User: The target is a YheC/YheD family protein from Staphylococcus. Where does this nanobody sit on it?

Target sequence: MCQPFLESKTKEGSPFDIRLHVRKNQNGQWQKVKIYPRVGMGKNITSNVSQGGGISPIVPFLQSNFGDKWKKLKDQLELLCKTFPKRFESLYSYKLYALGIDLGVDPNGNIGLFEVNTYPGQQFFYAEDAEVRVGYYRYLLNLK

Starting nanobody: EVQLVESGGGLVQAGGSLRLSCVASGISADLFFTAWYRQPPGNERDWVATILDDTIEYADSVKGRFTVSRDNAKNTLYLQMNSLEPEDTATYYCWDFLTNIWGQGTLVTVSS

In silico complex, binder last:
């Protein structure tokens, strides 16, 4: 069964996805680390790296491409960060600790899933990711 | 072994109503992250509604006429379609993006 075609393109026609980077925190609960768009020819990360920043700004991206739908989309992305990881983990017989969730958004604001990565990269937000990760390790130790 | 089965389609006159069902079976399907799509004859699939946990969004073309609900005990998603128009004629699919599974669809024909 094929995934539906999800037309995820900017107003200028560039393909994009939105990465939700999530990790278990100090209470053993899934927590957002970062939400960021990846724009380019063939899914290259649109990056603030060349500008000295580590993180692509999601709010300006949504405002630019989706206008008055931007707040609703942002709220849906935040909700997915809170609720999707636990349900996705339930498909596995073993525990997961971090997820990179790649989403598309069509012109109508409809969100679809492209991919879930269980070993997501964190090179642009390593400190943020590490802080959540250390909290989770403390949680595991306290449960023993 | 996860399956989605749509039902409730049929022939209805313009202005009429139908309720479609999408029943999930198998261990992993729970219909919390799903969507309704429709495919008019000879056309591409169109988005109808998206369900993200407790939040539901509708396409502008169906807003106010279609309502989604979920019965967790029966593992069933419903699409109540009111004030049907000939342009609503399509095969209706439910899609669970948590498991990436589609139903086989149910045909709705709205006669003028």
């Amino acid at each position: 069964m094929c995934q539906p075609f999800l037309e995820s393109k900017t107003k200028e026609g560039s393909p994009f996805d939105i990465r939700l980077h999530v990790r278990k925190n100090q209470n053993g609960q899934w927590q957002k680390v970062k939400i960021y768009p990846r724009v380019g020819m063939g899914k290259n990360i649109t990056s603030n790296v060349s500008q000295g920043g580590g993180i692509s700004p999601i709010v300006p991206f949504l405002q630019s491409n989706f206008g008055d739908k931007w707040k609703k989309l942002k709220d849906q992305l935040e909700l997915l960060c809170k609720t999707f990881p636990k349900r996705f983990e339930s498909l596995y017989s073993y525990k997961l600790y971090a997820l990179g969730i790649d989403l598309g958004v069509d012109p109508n604001g409809n969100i679809g899933l492209f991919e879930v990565n269980t070993y997501p990269g964190q090179q642009f937000f390593y400190a943020e990711d590490a802080e959540v990760r250390v909290g989770y390790y403390r949680y595991l130790l306290n449960l023993k | 072994e996860v399956q989605l089965v749509e039902s409730g389609g049929g022939l209805v006159q313009a202005g009429g109503s139908l309720r479609l069902s999408c029943v999930a079976s198998g261990i992993s399907a729970d219909l919390f992250f799903t969507a309704w799509y429709r495919q008019p004859p000879g056309n591409e699939r169109d988005w109808v509604a998206t369900i993200l946990d407790d939040t539901i969004e509708y396409a502008d073309s169906v807003k106010g006429r279609f309502t989604v609900s979920r019965d967790n005990a029966k593992n069933t998603l419903y699409l109540q379609m009111n004030s049907l128009e000939p342009e609503d004629t399509a095969t209706y699919y439910c899609w669970d993006f948590l498991t990436n599974i589609w139903g086989q669809g149910t045909l709705v024909t709205v006669s003028s």

Advisor: It lies against a target helix bearing K72, Q76, L80, T83, F84 and R87, and reaches strand residues N110 and L113. Numbering is sequential along each chain. All structures and outcomes here are computed by a prediction model, not measured in an assay. Each variant is built on and compared with the best design so far, called the template.

User: What does L52V do in binder CDR2?

Advisor: Binder L52 rests against target Q76 and L80. The edit is a predicted gain and enters the template. V52 touches target L79 and L80, so the shorter branched side chain may fit this nonpolar patch better.

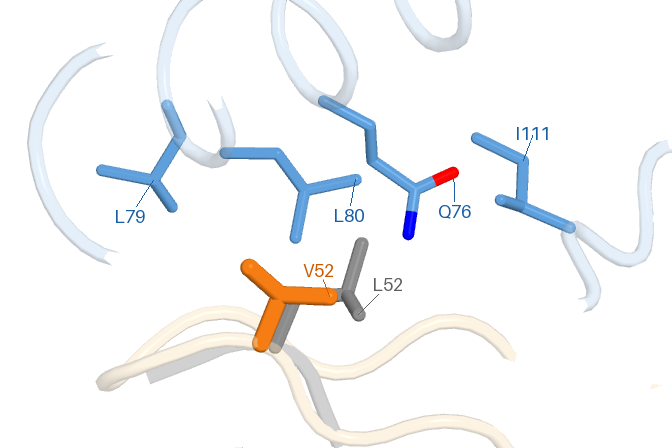
L52V beside target Q76, L79 and L80, with the old side chain gray, the new one orange and target residues blue. Each close-up shows one of several predicted models, with close polar atoms joined by dashes; some don't hold up in repeat predictions, and the text doesn't count them.

User: What about D30E with E57D?

Advisor: Binder D30 in CDR1 forms a salt bridge with target R87, and E57 in CDR2 now touches target Q76. The variant is a poorer predicted binder, with no reliable placement. Both charges are preserved, so side-chain length may matter at either position.

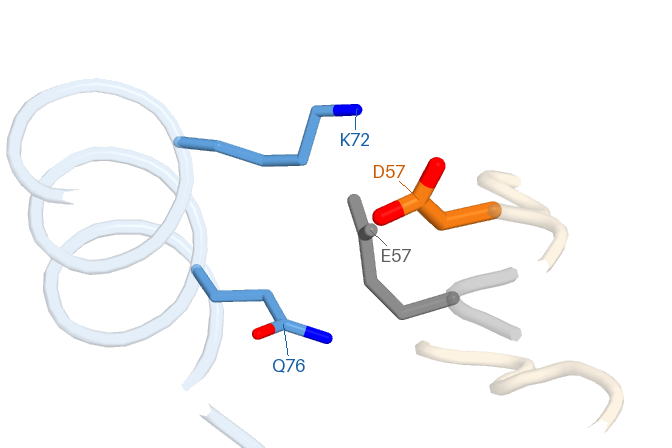
E57D near target K72 and Q76.

User: And F32Y, F97M and N100R together?

Advisor: Binder F32 in CDR1 touches target R87. In CDR3, F97 touches target F84, and N100 hydrogen-bonds to the backbone of target M1. The combination is a large predicted gain and becomes the template.

The pose shifts, with Y32 still against R87. M97 meets target I111 and forms a backbone-to-backbone hydrogen bond with L113. R100 lies against target L6, G112 and F114 and also hydrogen-bonds to the L113 backbone. Closer engagement of the strand probably helps, though this variant isolates no single edit.

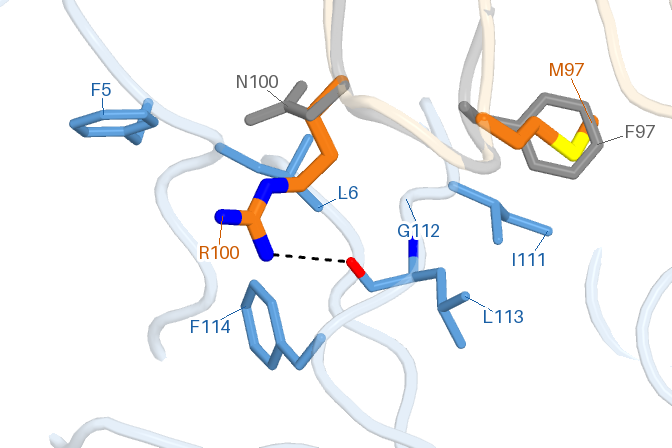
N100R and F97M near target L6, I111, G112, L113 and F114, with the old binder laid onto the new pose.

User: How does F33L with V52L fare?

Advisor: Binder F33 in CDR1 spans target L80, T83, F84 and R87, while V52 touches L79 and L80. The pair is predicted to weaken binding. L52 keeps both neighbors, but L33 reaches only F84, suggesting that the missing ring is the problem.

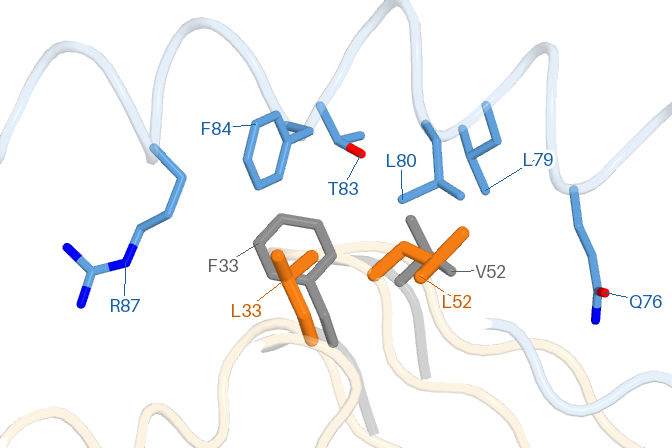
F33L and V52L beside target L79, L80, T83, F84 and R87.

User: What happens with F33M?

Advisor: This replaces the same ring on the target helix, and the predicted loss is large. M33 touches only target L80, the pose shifts, and binder W95 loses its hydrogen bond to target N110. A flexible chain seems a poor substitute for a broad aromatic face.

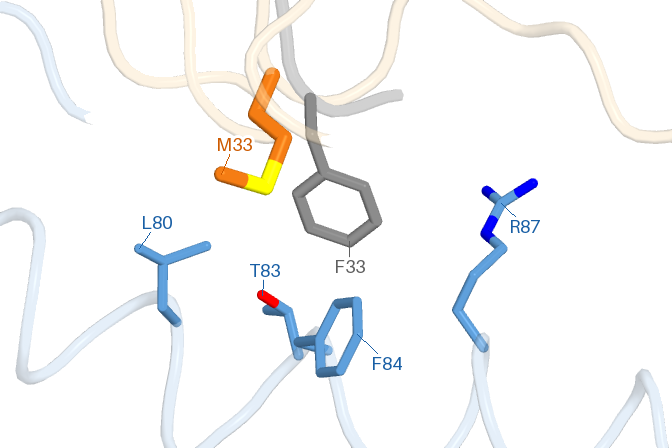
F33M beside target L80, T83, F84 and R87.

User: And F33L alone?

Advisor: Again the ring lying across target L80, T83, F84 and R87 is removed, and the result is a poorer predicted binder. L33 retains only F84 in a shifted pose. Leucine here is enough to cause a loss, probably because it covers less of the helix.

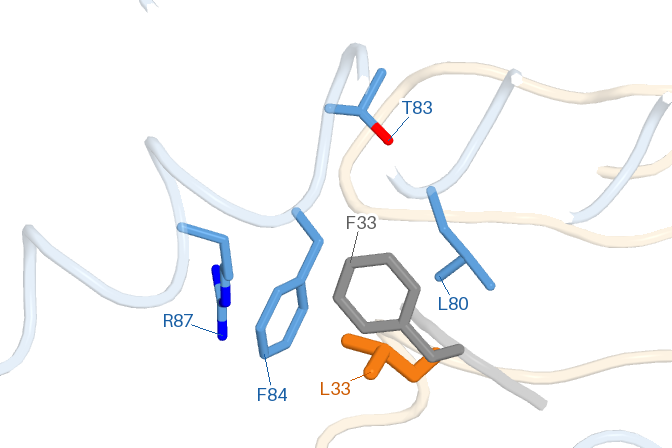
F33L with target L80, T83, F84 and R87.

User: What does W95N do in CDR3?

Advisor: Binder W95 contacts target L6 and N110, hydrogen-bonding to N110 and the I111 backbone. The edit is predicted to diminish binding. N95 keeps just the hydrogen bond to N110, which apparently cannot replace the large ring's packing and its backbone bond.

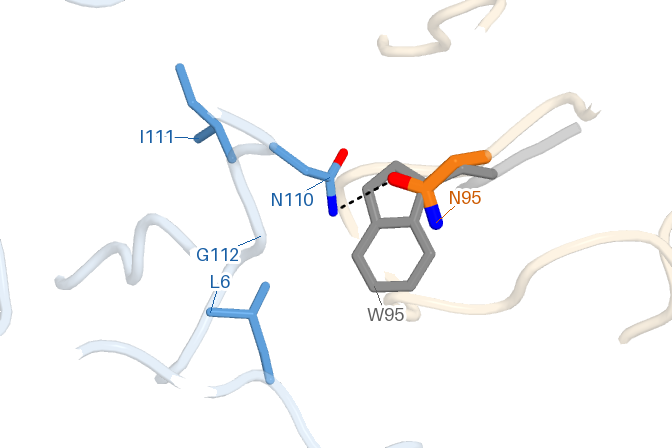
W95N near target L6, N110 and I111.

User: What about T55K in CDR2?

Advisor: Binder T55 touches target L79. Predicted binding is essentially unchanged, and the template keeps threonine. K55 also touches L79, perhaps using its hydrocarbon stem to do the same job.

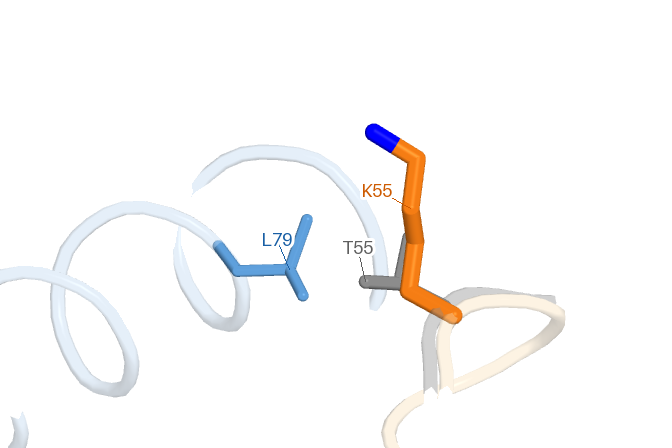
T55K beside target L79.

User: How does R100M fare?

Advisor: Binder R100 lies against target L6, G112 and F114 and hydrogen-bonds to the L113 backbone. The variant is a far poorer predicted binder. M100 instead contacts target L80, F84, L103, G112 and L113, without that hydrogen bond. Nonpolar packing seems unable to make up for arginine's polar tip.

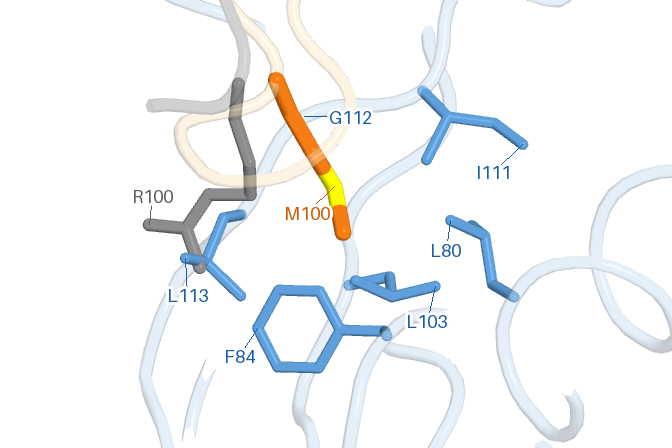
R100M among target L80, F84, L103, G112 and L113, with the old binder laid onto the new pose.

User: What if F33Y, L98I and R100H are combined?

Advisor: Binder F33 covers the target helix, L98 in CDR3 touches target F84, and R100 holds the strand around L113. A large predicted loss follows. The variant cannot be placed with confidence, so contacts do not show which edit is responsible.

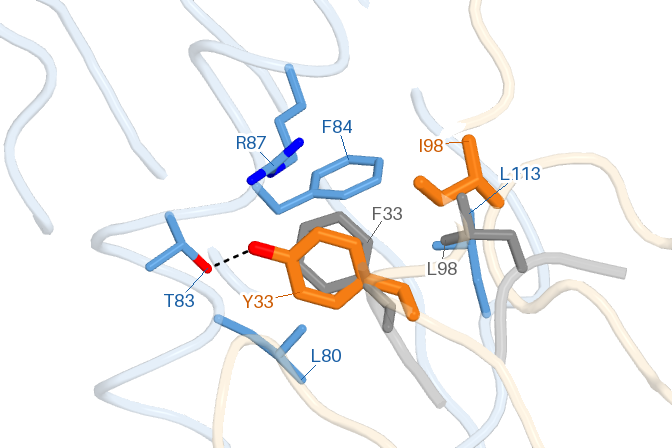
F33Y and L98I near target L80, T83, F84, R87 and L113.

User: And D53E, M97Y and L98A?

Advisor: Binder D53 in CDR2 touches target T83, M97 engages I111 and the L113 backbone, and L98 meets F84. These edits are predicted to weaken binding sharply, and the pose is uncertain. Added bulk at 97 or lost packing at 98 could contribute, but the effects cannot be separated.

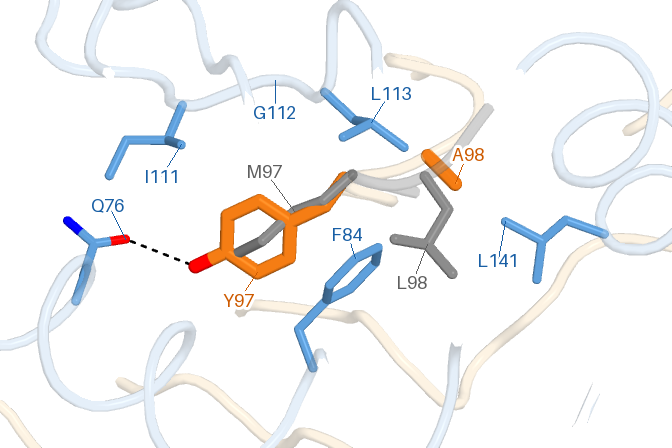
M97Y and L98A near target F84, I111 and L113.

User: What does M97F do by itself?

Advisor: It restores the starting residue where binder M97 touches target I111 and pairs with the L113 backbone. The predicted loss is large, with no dependable pose. Methionine therefore matters in this template, possibly because its flexibility lets the two backbones approach where a rigid ring would not.

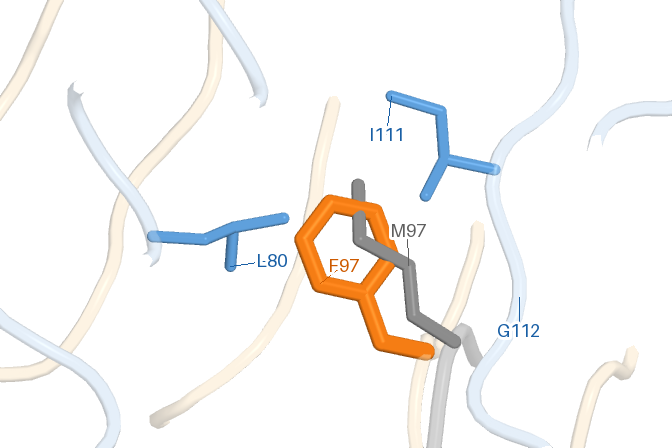
M97F near target L80, I111 and G112.

User: What about R100D?

Advisor: Binder R100 reaches target L6, G112, F114 and the L113 backbone. Aspartate is predicted to diminish binding greatly, and no reliable pose emerges. A short, negative side chain probably lacks both the reach and the hydrogen-bond donor needed here.

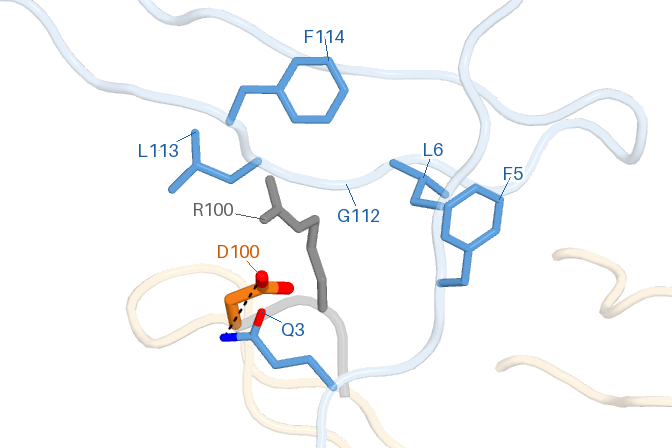
R100D near target L6, G112, L113 and F114.

User: And R100V?

Advisor: Valine replaces the same arginine along the target strand, giving a far poorer predicted binder whose placement is unresolved. Being short and nonpolar, it presumably cannot reproduce the hydrogen bond to target L113.

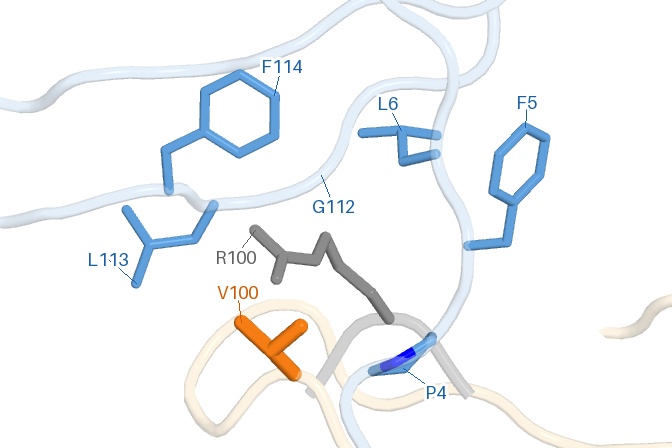
R100V with target L6, G112, L113 and F114.

User: How do Y32R and L98M behave together?

Advisor: Binder Y32 leans on target R87, and L98 on F84. The pair brings a large predicted loss. The nanobody adopts a different pose, where R32 has no stable partner and M98 touches target V134 and R138, its backbone hydrogen-bonding to R138. Repulsion between binder R32 and target R87 is plausible, but neither edit is isolated.

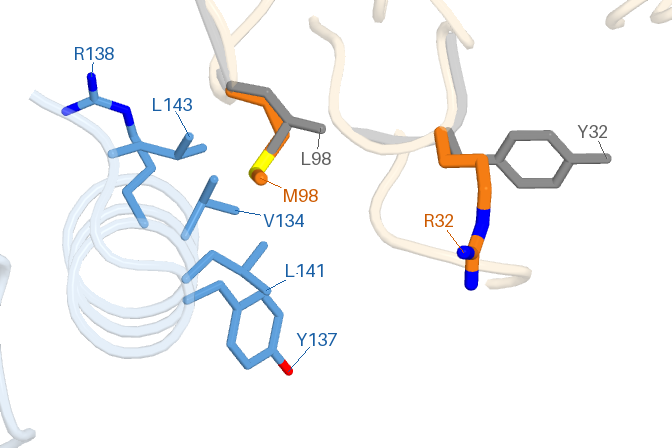
L98M and Y32R with target V134, Y137 and R138, with the old binder laid onto the new pose.

User: What about D53Y with R100I?

Advisor: Binder D53 touches target T83, while R100 spans L6 and the strand around L113. The variant is predicted to bind much more weakly and has no trustworthy pose. That fits the other replacements of R100, although D53Y may also contribute.

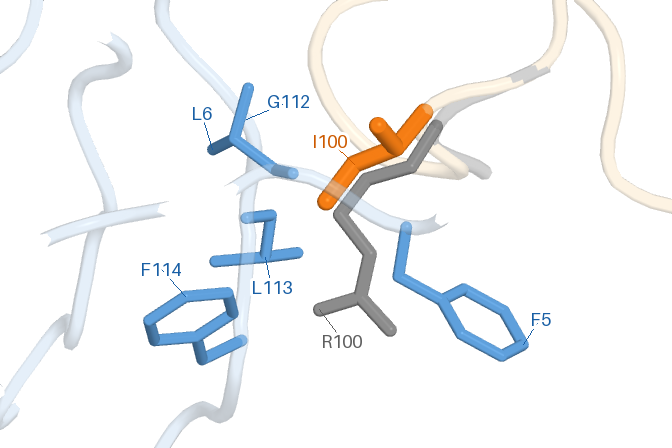
R100I near target L6, G112, L113 and F114, with the variant laid onto the earlier design's pose.

User: What do T34M and E57L do?

Advisor: Binder T34 in CDR1 makes no consistent contact with the target, and E57 now hydrogen-bonds to target Q76. The pair is predicted to boost binding, and both edits join the template.

L57 lies against target D75, Q76 and L79, and binder framework residue Y37 gains hydrogen bonds to the backbone of target G109 and N110. Binder F33 and M97 lose their packing against T83 and I111, respectively. Leucine may help by covering L79 and removing a negative charge near D75. M34 still has no lasting target contact, but an indirect effect cannot be excluded.

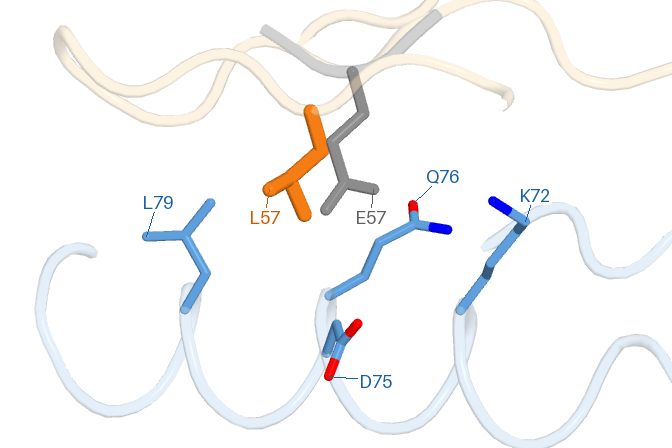
E57L beside target K72, D75, Q76 and L79.

User: And W95L, L98I and I101R in CDR3?

Advisor: Binder W95 engages target L6, N110 and I111, L98 now touches F84 and L113, and I101 has no regular partner. Together the edits are a large predicted loss. I98 keeps both neighbors, and R101 reaches target P4 and hydrogen-bonds to the C2 backbone, but L95 only grazes I111. Losing tryptophan is a likely contributor, as W95N suggests, though it is not isolated here.

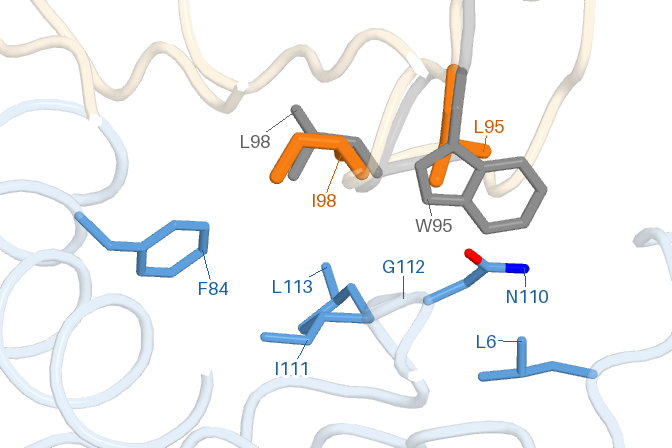
W95L and L98I near target L6, F84, N110, I111 and L113.

User: Which design is best overall?

Advisor: The template carrying F32Y, T34M, L52V, E57L, F97M and N100R. It is a far better predicted binder than the start, and its interface is modelled with confidence.

Final sequence: EVQLVESGGGLVQAGGSLRLSCVASGISADLYFMAWYRQPPGNERDWVATIVDDTILYADSVKGRFTVSRDNAKNTLYLQMNSLEPEDTATYYCWDMLTRIWGQGTLVTVSS

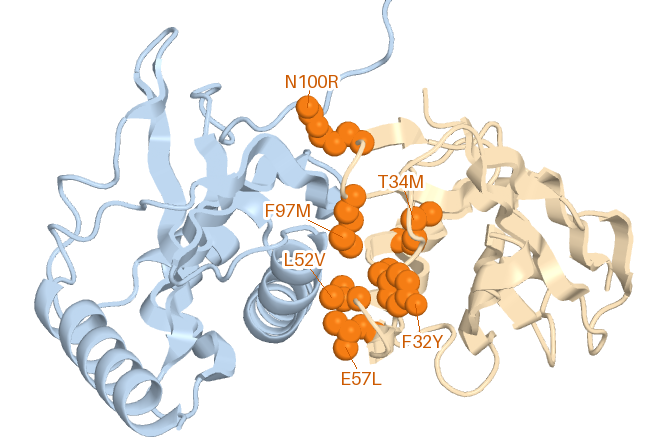
The whole final complex, with the target pale blue, the binder pale orange and side chains that differ from the start as orange spheres.

User: What does this target want from a binder?

Advisor: The predictions favor engaging the helix and the neighboring strand together. On the helix, they favor an aromatic F33 over target L80, F84 and R87, and a compact V52 against L79 and L80. Nonpolar L57 suits the surface beside target L79, though its benefit is seen only alongside M34. Binder D30 and D53 form salt bridges with target R87, Y32 rests against it, and L98 spans target F84 and L113. In the framework, Y37 engages target N110, while W47 and D60 meet K72.

On the strand side, they favor a large, hydrogen-bonding W95 at target N110 and I111, a flexible M97 whose backbone pairs with L113, and a long R100 that both packs and hydrogen-bonds to the L113 backbone.

Position 55 tolerates lysine. The predictions argue against leucine or methionine at 33, a small residue at 95, phenylalanine at 97 in this setting, and acidic or purely nonpolar replacements for R100.